Scientist: The target is a hemerythrin-like domain-containing protein from Peptoclostridium: MLIWKDSYSVGVEAIDKQHKVLFEIGNDIASAMKSDKDDKYDDIMYMLEELIDYTEYHFSFEEEMLEKNGLPLSDKHLEQHRFFIDKLTEKKSDEIDESQGETLNELFGFVTDWIVTHILSTDKEYQAPLNGKGVF

The starting nanobody, numbered sequentially rather than by an antibody scheme, is: EVQLQESGGGLVQAGGSLRLSCAASGSISTRNRAGWYRQAPGKQREVVAVIFKHKRIDYVDSVKGRFTISRDNAKNTVYLQMNSLKPEDTAVYYCNVRVNRKKRSQEWGKGTLVTVSS

This is the structural model for those sequences.
Amino acid sequence: MLIWKDSYSVGVEAIDKQHKVLFEIGNDIASAMKSDKDDKYDDIMYMLEELIDYTEYHFSFEEEMLEKNGLPLSDKHLEQHRFFIDKLTEKKSDEIDESQGETLNELFGFVTDWIVTHILSTDKEYQAPLNGKGVF
Amino acid sequence: EVQLQESGGGLVQAGGSLRLSCAASGSISTRNRAGWYRQAPGKQREVVAVIFKHKRIDYVDSVKGRFTISRDNAKNTVYLQMNSLKPEDTAVYYCNVRVNRKKRSQEWGKGTLVTVSS
């Protein structure tokens, strides 16, 4: 369960909003995984597709914001964005089903750990540069 | 690949409404997201609203509660209903759709001008 903390803020309201949406989708997946429904894996795969789509949008938004403010995109940021999207796309294409519930739990653990780590390290690096450009 | 054409722009007084339409030349059902962007004179293009294949919708805060994005896959059309318009909403509005993350495929319309007079 992902719990938003004020310390996760990167000092940019639009980015913080999107980070909170990523937490929301992640928590919806976690809740679906606890369900006893027969079709829960179909629901979870749908939510994973939503997470992939929103994450790609979020990365594009961050990259455009930095570019239009004349701030460099670090190789570290670009690699993390590409790595995460590639991993999520790879796991979805494996067509996870009900017989792979333990594999799905491991995938979700990877996703949640990556989101929090990205916020706490890479996206935090944006705060001072963007605030210095008047972006809050 | 599709071509996009926006329509519905024009001159309107503050407090008024406009409905923008974005007609696609082909199917948009596989597009992961569609969006409306705007560019005011002398400013950079900004996102206004995004609607995803899975129905999630994001709005920029300045239009939340006033604008509504929707998509009709059967008609291959994306809409932006704009209510309670303000002079600050004056811009050229562009439609955009995007296909999957492993392609650079995204399509932009030519834009439609919205002018909100005070």

All structures and binding effects here come from computation, not measurement.

In the first design, H54→K replaces a binder CDR2 histidine resting against target Y46, E49 and E50. What is the expected outcome?

Colleague: Probably diminished binding. Lysine keeps only Y46, though binder R33 and K53 gain contacts. Its charge apparently finds no partner in the glutamates, and packing against them is lost.

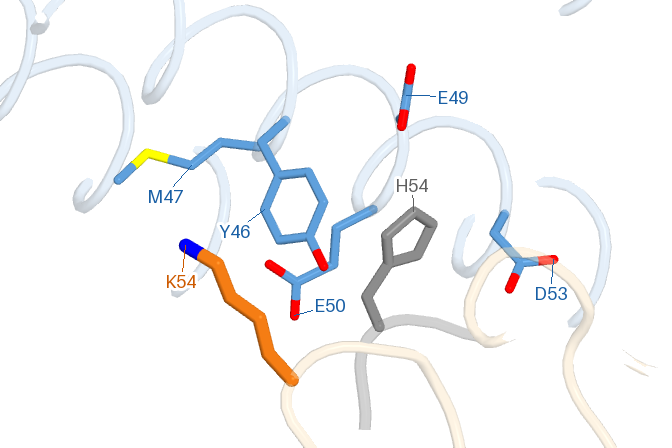
H54→K is shown with target Y46, E49 and E50, the old side chain gray, the new orange and target residues blue. Dashes in these pictures mark polar contacts in a single prediction; the description keeps to bonds found in a majority of the models.

Scientist: Does H54→I, replacing that same histidine, give a tighter or looser binder than the start?

Colleague: Tighter, by prediction, so it becomes the running best. Isoleucine retains target Y46, E49 and E50. Its branched hydrocarbon may suit the tyrosine ring and the nonpolar stems of the glutamates.

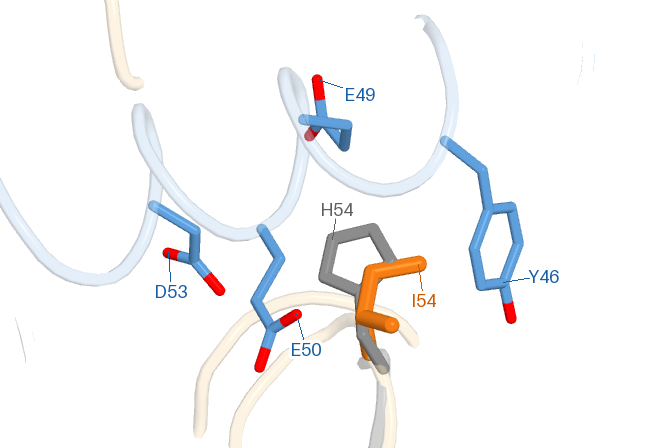
H54→I is shown with target Y46, E49, E50 and D53.

Scientist: Binder R56 in CDR2 touches target V21 and Y54 and forms salt bridges with E24 and E50. Does R56→Y impair binding?

Colleague: No, predicted binding is about the same, and arginine stays. Tyrosine lies against target V21, E24, I25 and E50 and hydrogen-bonds to D28, plausibly offsetting the lost salt bridges.

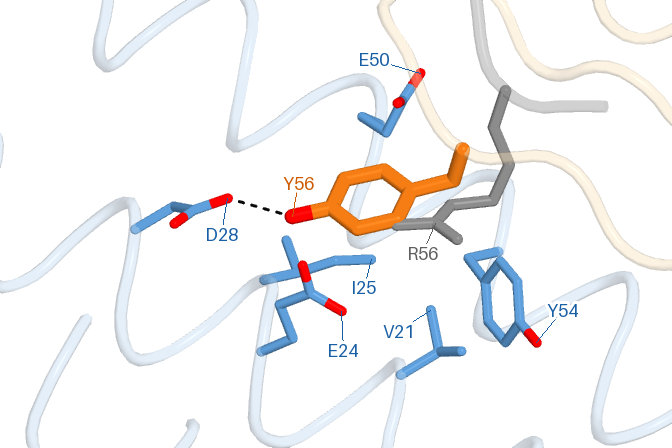
R56→Y is shown with target V21, E24, I25, D28 and E50.

Scientist: In CDR3, binder R101 pairs with target E49 and touches I52 and E56. What should we expect from R101→Y?

Colleague: Probably improved binding, and it joins H54→I in the running best. Tyrosine sits against target D53 and E56 and hydrogen-bonds to D53, while binder F52 and R98 add packing. A rigid ring with a polar tip may fit here better than a flexible cation.

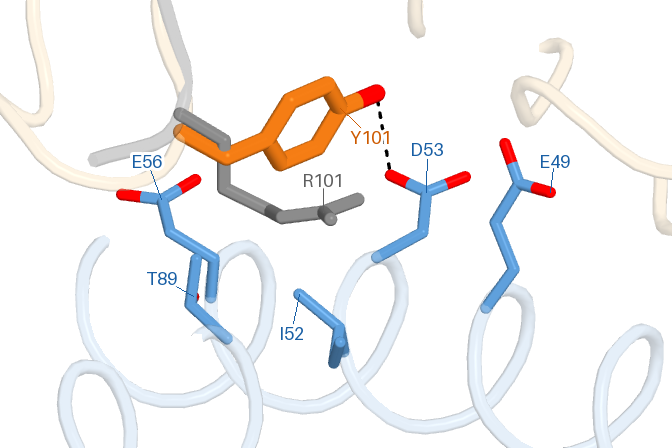
R101→Y is shown with target E49, I52, D53 and E56.

Scientist: Binder R33 in CDR1 touches target D53 and Y57, bonds to the D53 backbone and forms salt bridges with D53 and E56. Is R33→Y tighter or looser than the running best?

Colleague: Looser, as modelled. Tyrosine keeps only target Y57. Losing the hold on D53 may outweigh the hydrogen bonds that appear elsewhere.

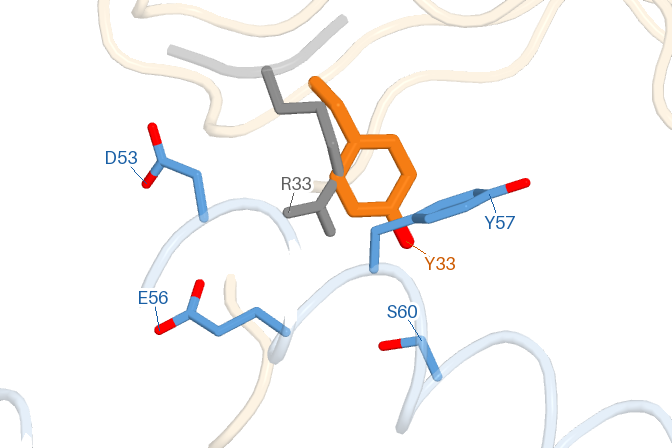
R33→Y is shown with target D53, E56 and Y57.

Scientist: Next door, binder N32 has no lasting contact with the target. Does N32→S impair binding?

Colleague: No, computed binding is essentially intact, and asparagine stays. Serine makes no lasting contact either, which probably explains the indifference.

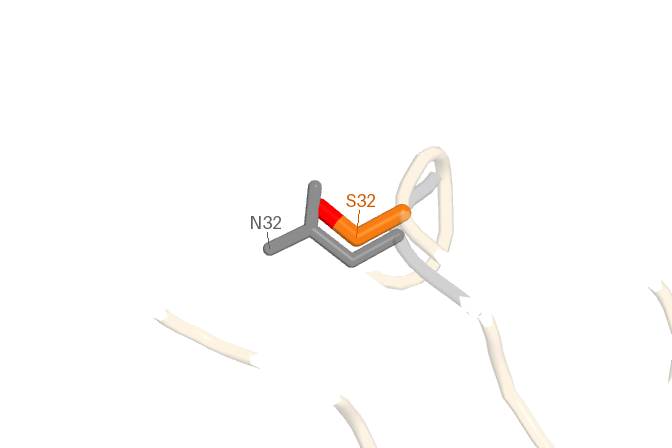
N32→S is shown with no target residue near enough to draw.

Scientist: Back at binder R33, with its contacts to target D53, E56 and Y57, what is expected of R33→N?

Colleague: Probably little change, so arginine remains. Asparagine hydrogen-bonds to target D53, binder I54 also reaches D53, and binder R98 gains a salt bridge with target E64. Set beside tyrosine, this suggests that a polar link to D53 matters more than charge.

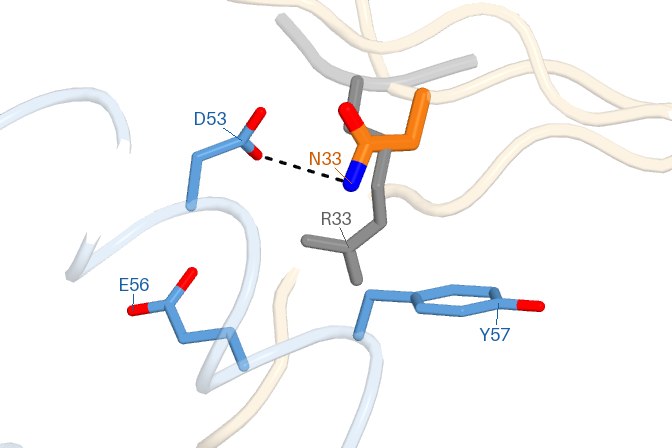
R33→N is shown with target D53, E56 and Y57.

Scientist: Binder Y101 bonds to target D53 and lies against D53 and E56. Does Y101→K tighten or loosen binding?

Colleague: It is predicted to loosen it. Lysine finds no stable contact, and binder R98 and R104 lose their hydrogen bonds to target S60. R104 also loses its salt bridge with target E56, so the ring may help position the rest of CDR3.

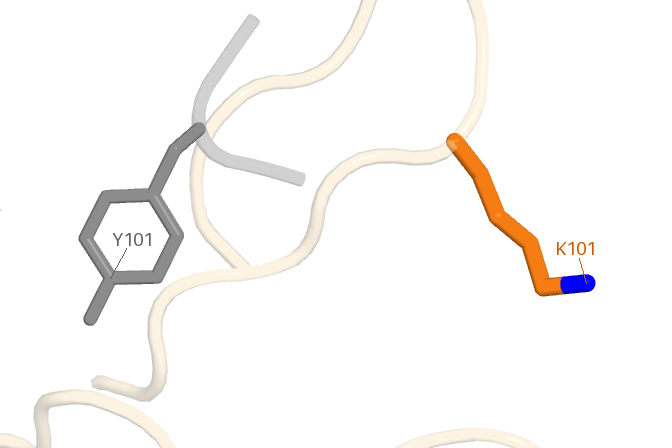
Y101→K is shown with the old binder laid onto the new pose and no target residue near enough to draw.

Scientist: Binder F52 in CDR2 nestles against target D53, Y54 and Y57. Does F52→I impair binding?

Colleague: Yes, severely, in the prediction. Isoleucine touches the same three residues, so its partners alone don't explain the drop. Perhaps a branched chain cannot match a flat ring against the two tyrosines.

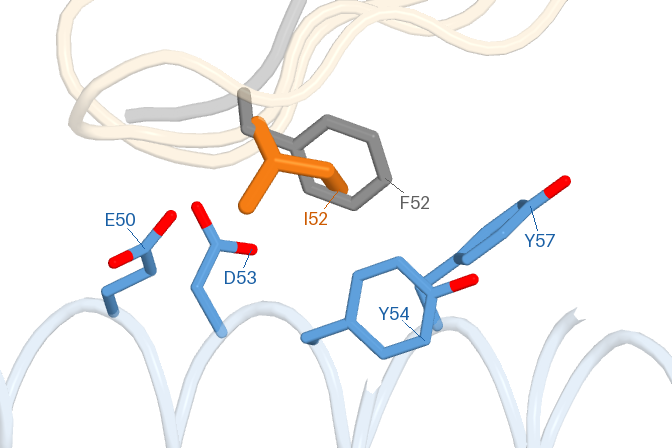
F52→I is shown with target D53, Y54 and Y57.

Scientist: What is the expected outcome of F52→L, at the same patch?

Colleague: Probably greatly diminished binding. Leucine keeps target D53 and Y54 but loses Y57. Hydrophobicity alone seems insufficient.

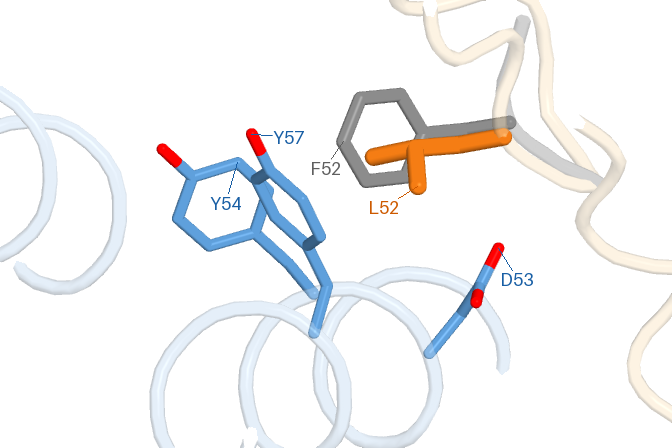
F52→L is shown with target D53, Y54 and Y57.

Scientist: Binder K53 in CDR2 touches target E49, forms a salt bridge with it, and has a backbone hydrogen bond to target D53. Is the K53→N design tighter or looser?

Colleague: Looser, by computation. The backbone bond survives, but both this residue and binder I54 lose target E49. Binder R31 picks up a salt bridge there, apparently without making up for lysine's reach and charge.

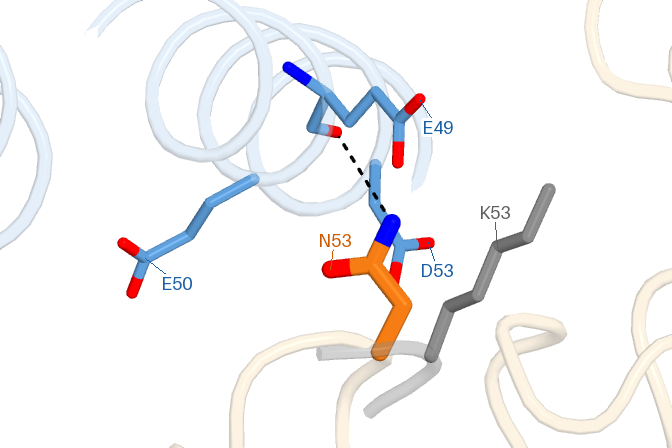
K53→N is shown with target E49, E50 and D53.

Scientist: Does F52→Q, replacing the binder ring that meets target D53, Y54 and Y57, impair binding?

Colleague: Yes, predicted binding falls sharply. Glutamine reaches all three, but its flexible, polar side chain is probably a poor stand-in for a phenyl ring. Binder R33 and K53 lose some packing too.

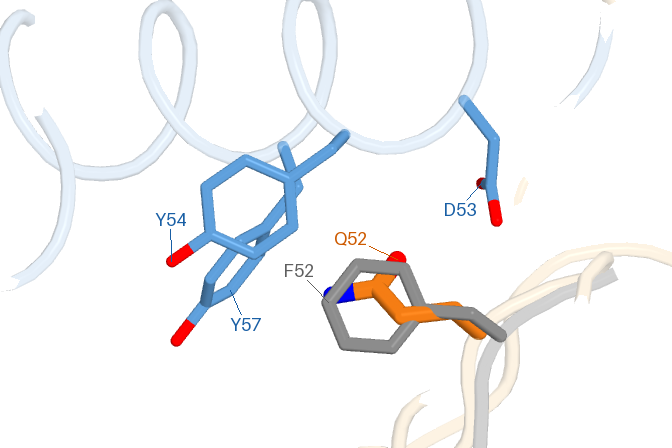
F52→Q is shown with target D53, Y54 and Y57.

Scientist: What should we expect when F52→R exchanges that ring for a positive charge?

Colleague: Probably much weaker binding. The binder adopts a different pose, with arginine pairing with target E49 and E56 and touching target I52. Those salt bridges seemingly cannot repay leaving the tyrosine patch.

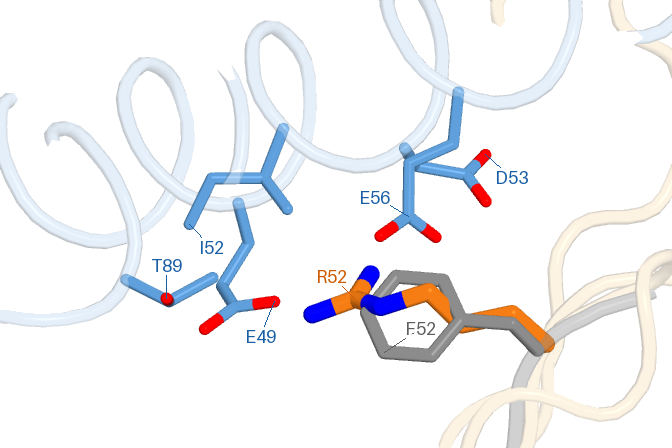
F52→R is shown with target E49, I52 and E56, the old binder laid onto the new pose.

Scientist: F52→N puts a short amide in place of the same ring. Tighter or looser than the running best?

Colleague: Far looser, as predicted. No reliable pose emerges, so its contacts can't be described. Asparagine may be too small and polar for the patch.

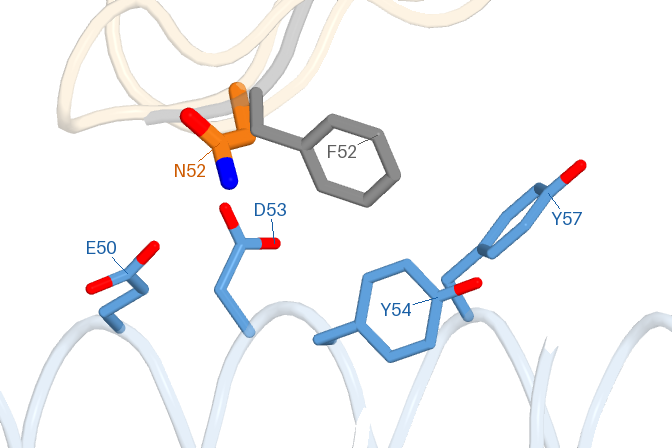
F52→N is shown with target D53, Y54 and Y57, the variant laid onto the earlier design's pose.

Scientist: Binder R104 in CDR3 lies along target E56, forms salt bridges with E56 and E63, and hydrogen-bonds to S60. Does R104→T impair binding?

Colleague: Yes, the modelled loss is large. Threonine holds no steady contact, and binder R98 loses its bond to target S60. A short, neutral side chain presumably cannot sustain this network.

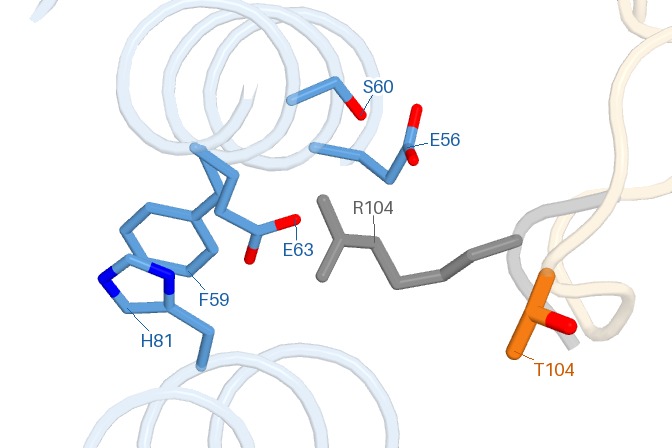
R104→T is shown with target E56, S60 and E63.

Scientist: Binder I54 rests on target Y46, E49 and E50. What is the expected outcome of I54→Y?

Colleague: Probably diminished binding. Tyrosine keeps Y46 and E49 but misses E50, as lysine did. Compact packing across all three seems to suit this spot better than a larger ring.

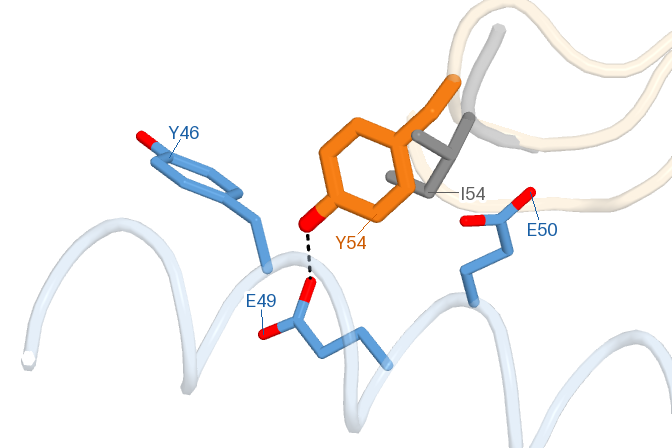
I54→Y is shown with target Y46, E49 and E50.

Scientist: The substitution F52→Y adds a hydroxyl to the binder ring lying against target D53, Y54 and Y57. Tighter or looser?

Colleague: Much looser, by prediction, and the pose is too uncertain to assign contacts. The hydroxyl might crowd the site or be costly to bury, so even an aromatic ring seems not to be enough.

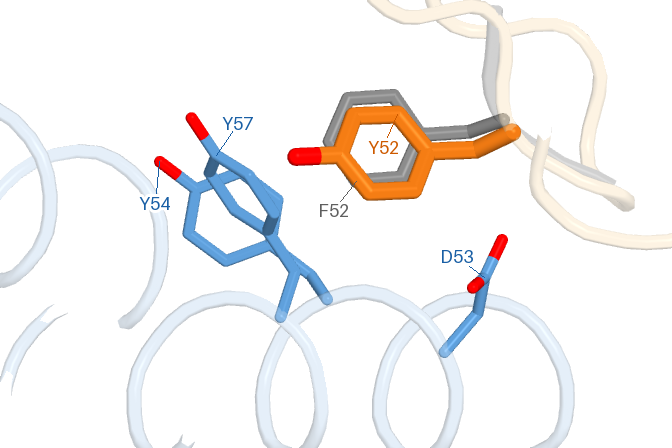
F52→Y is shown with target D53, Y54 and Y57, the variant laid onto the earlier design's pose.

Scientist: Which design is best overall?

Colleague: H54→I + R101→Y, predicted to bind far better than the start, with moderate confidence in its interface: EVQLQESGGGLVQAGGSLRLSCAASGSISTRNRAGWYRQAPGKQREVVAVIFKIKRIDYVDSVKGRFTISRDNAKNTVYLQMNSLKPEDTAVYYCNVRVNYKKRSQEWGKGTLVTVSS

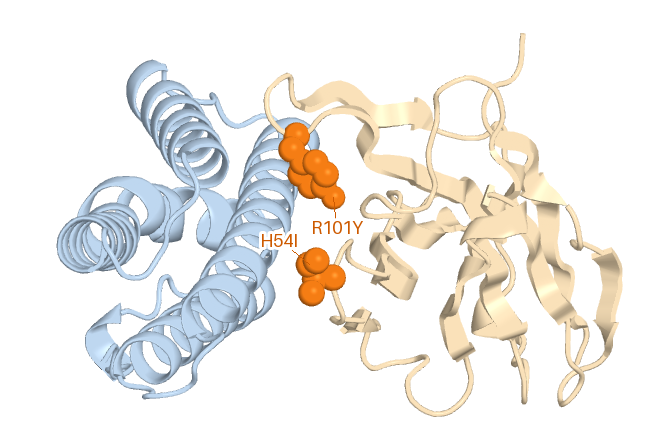
The final complex is shown with the target pale blue, the binder pale orange and the side chains from H54→I + R101→Y as orange spheres.

Scientist: What does this target want from a binder?

Colleague: The predictions favor closely fitted packing on its acidic helical surface, supported by well-placed charges. On the binder, they favor phenylalanine at 52 against target Y54 and Y57, compact isoleucine at 54 across target Y46, E49 and E50, and tyrosine at 101 bonding to target D53. They also favor long cations at binder 104, for target E56 and E63, and at binder 53, for target E49.

Binder position 33 seems to need a polar link to target D53, while binder 32 tolerates serine and 56 tolerates tyrosine. The predictions argue most strongly against replacing binder F52 or trading R104 for a short, neutral residue. They also disfavor tyrosine at binder 33 or 54 and lysine at 54 or 101: nearby acidic residues do not by themselves make a positive charge useful.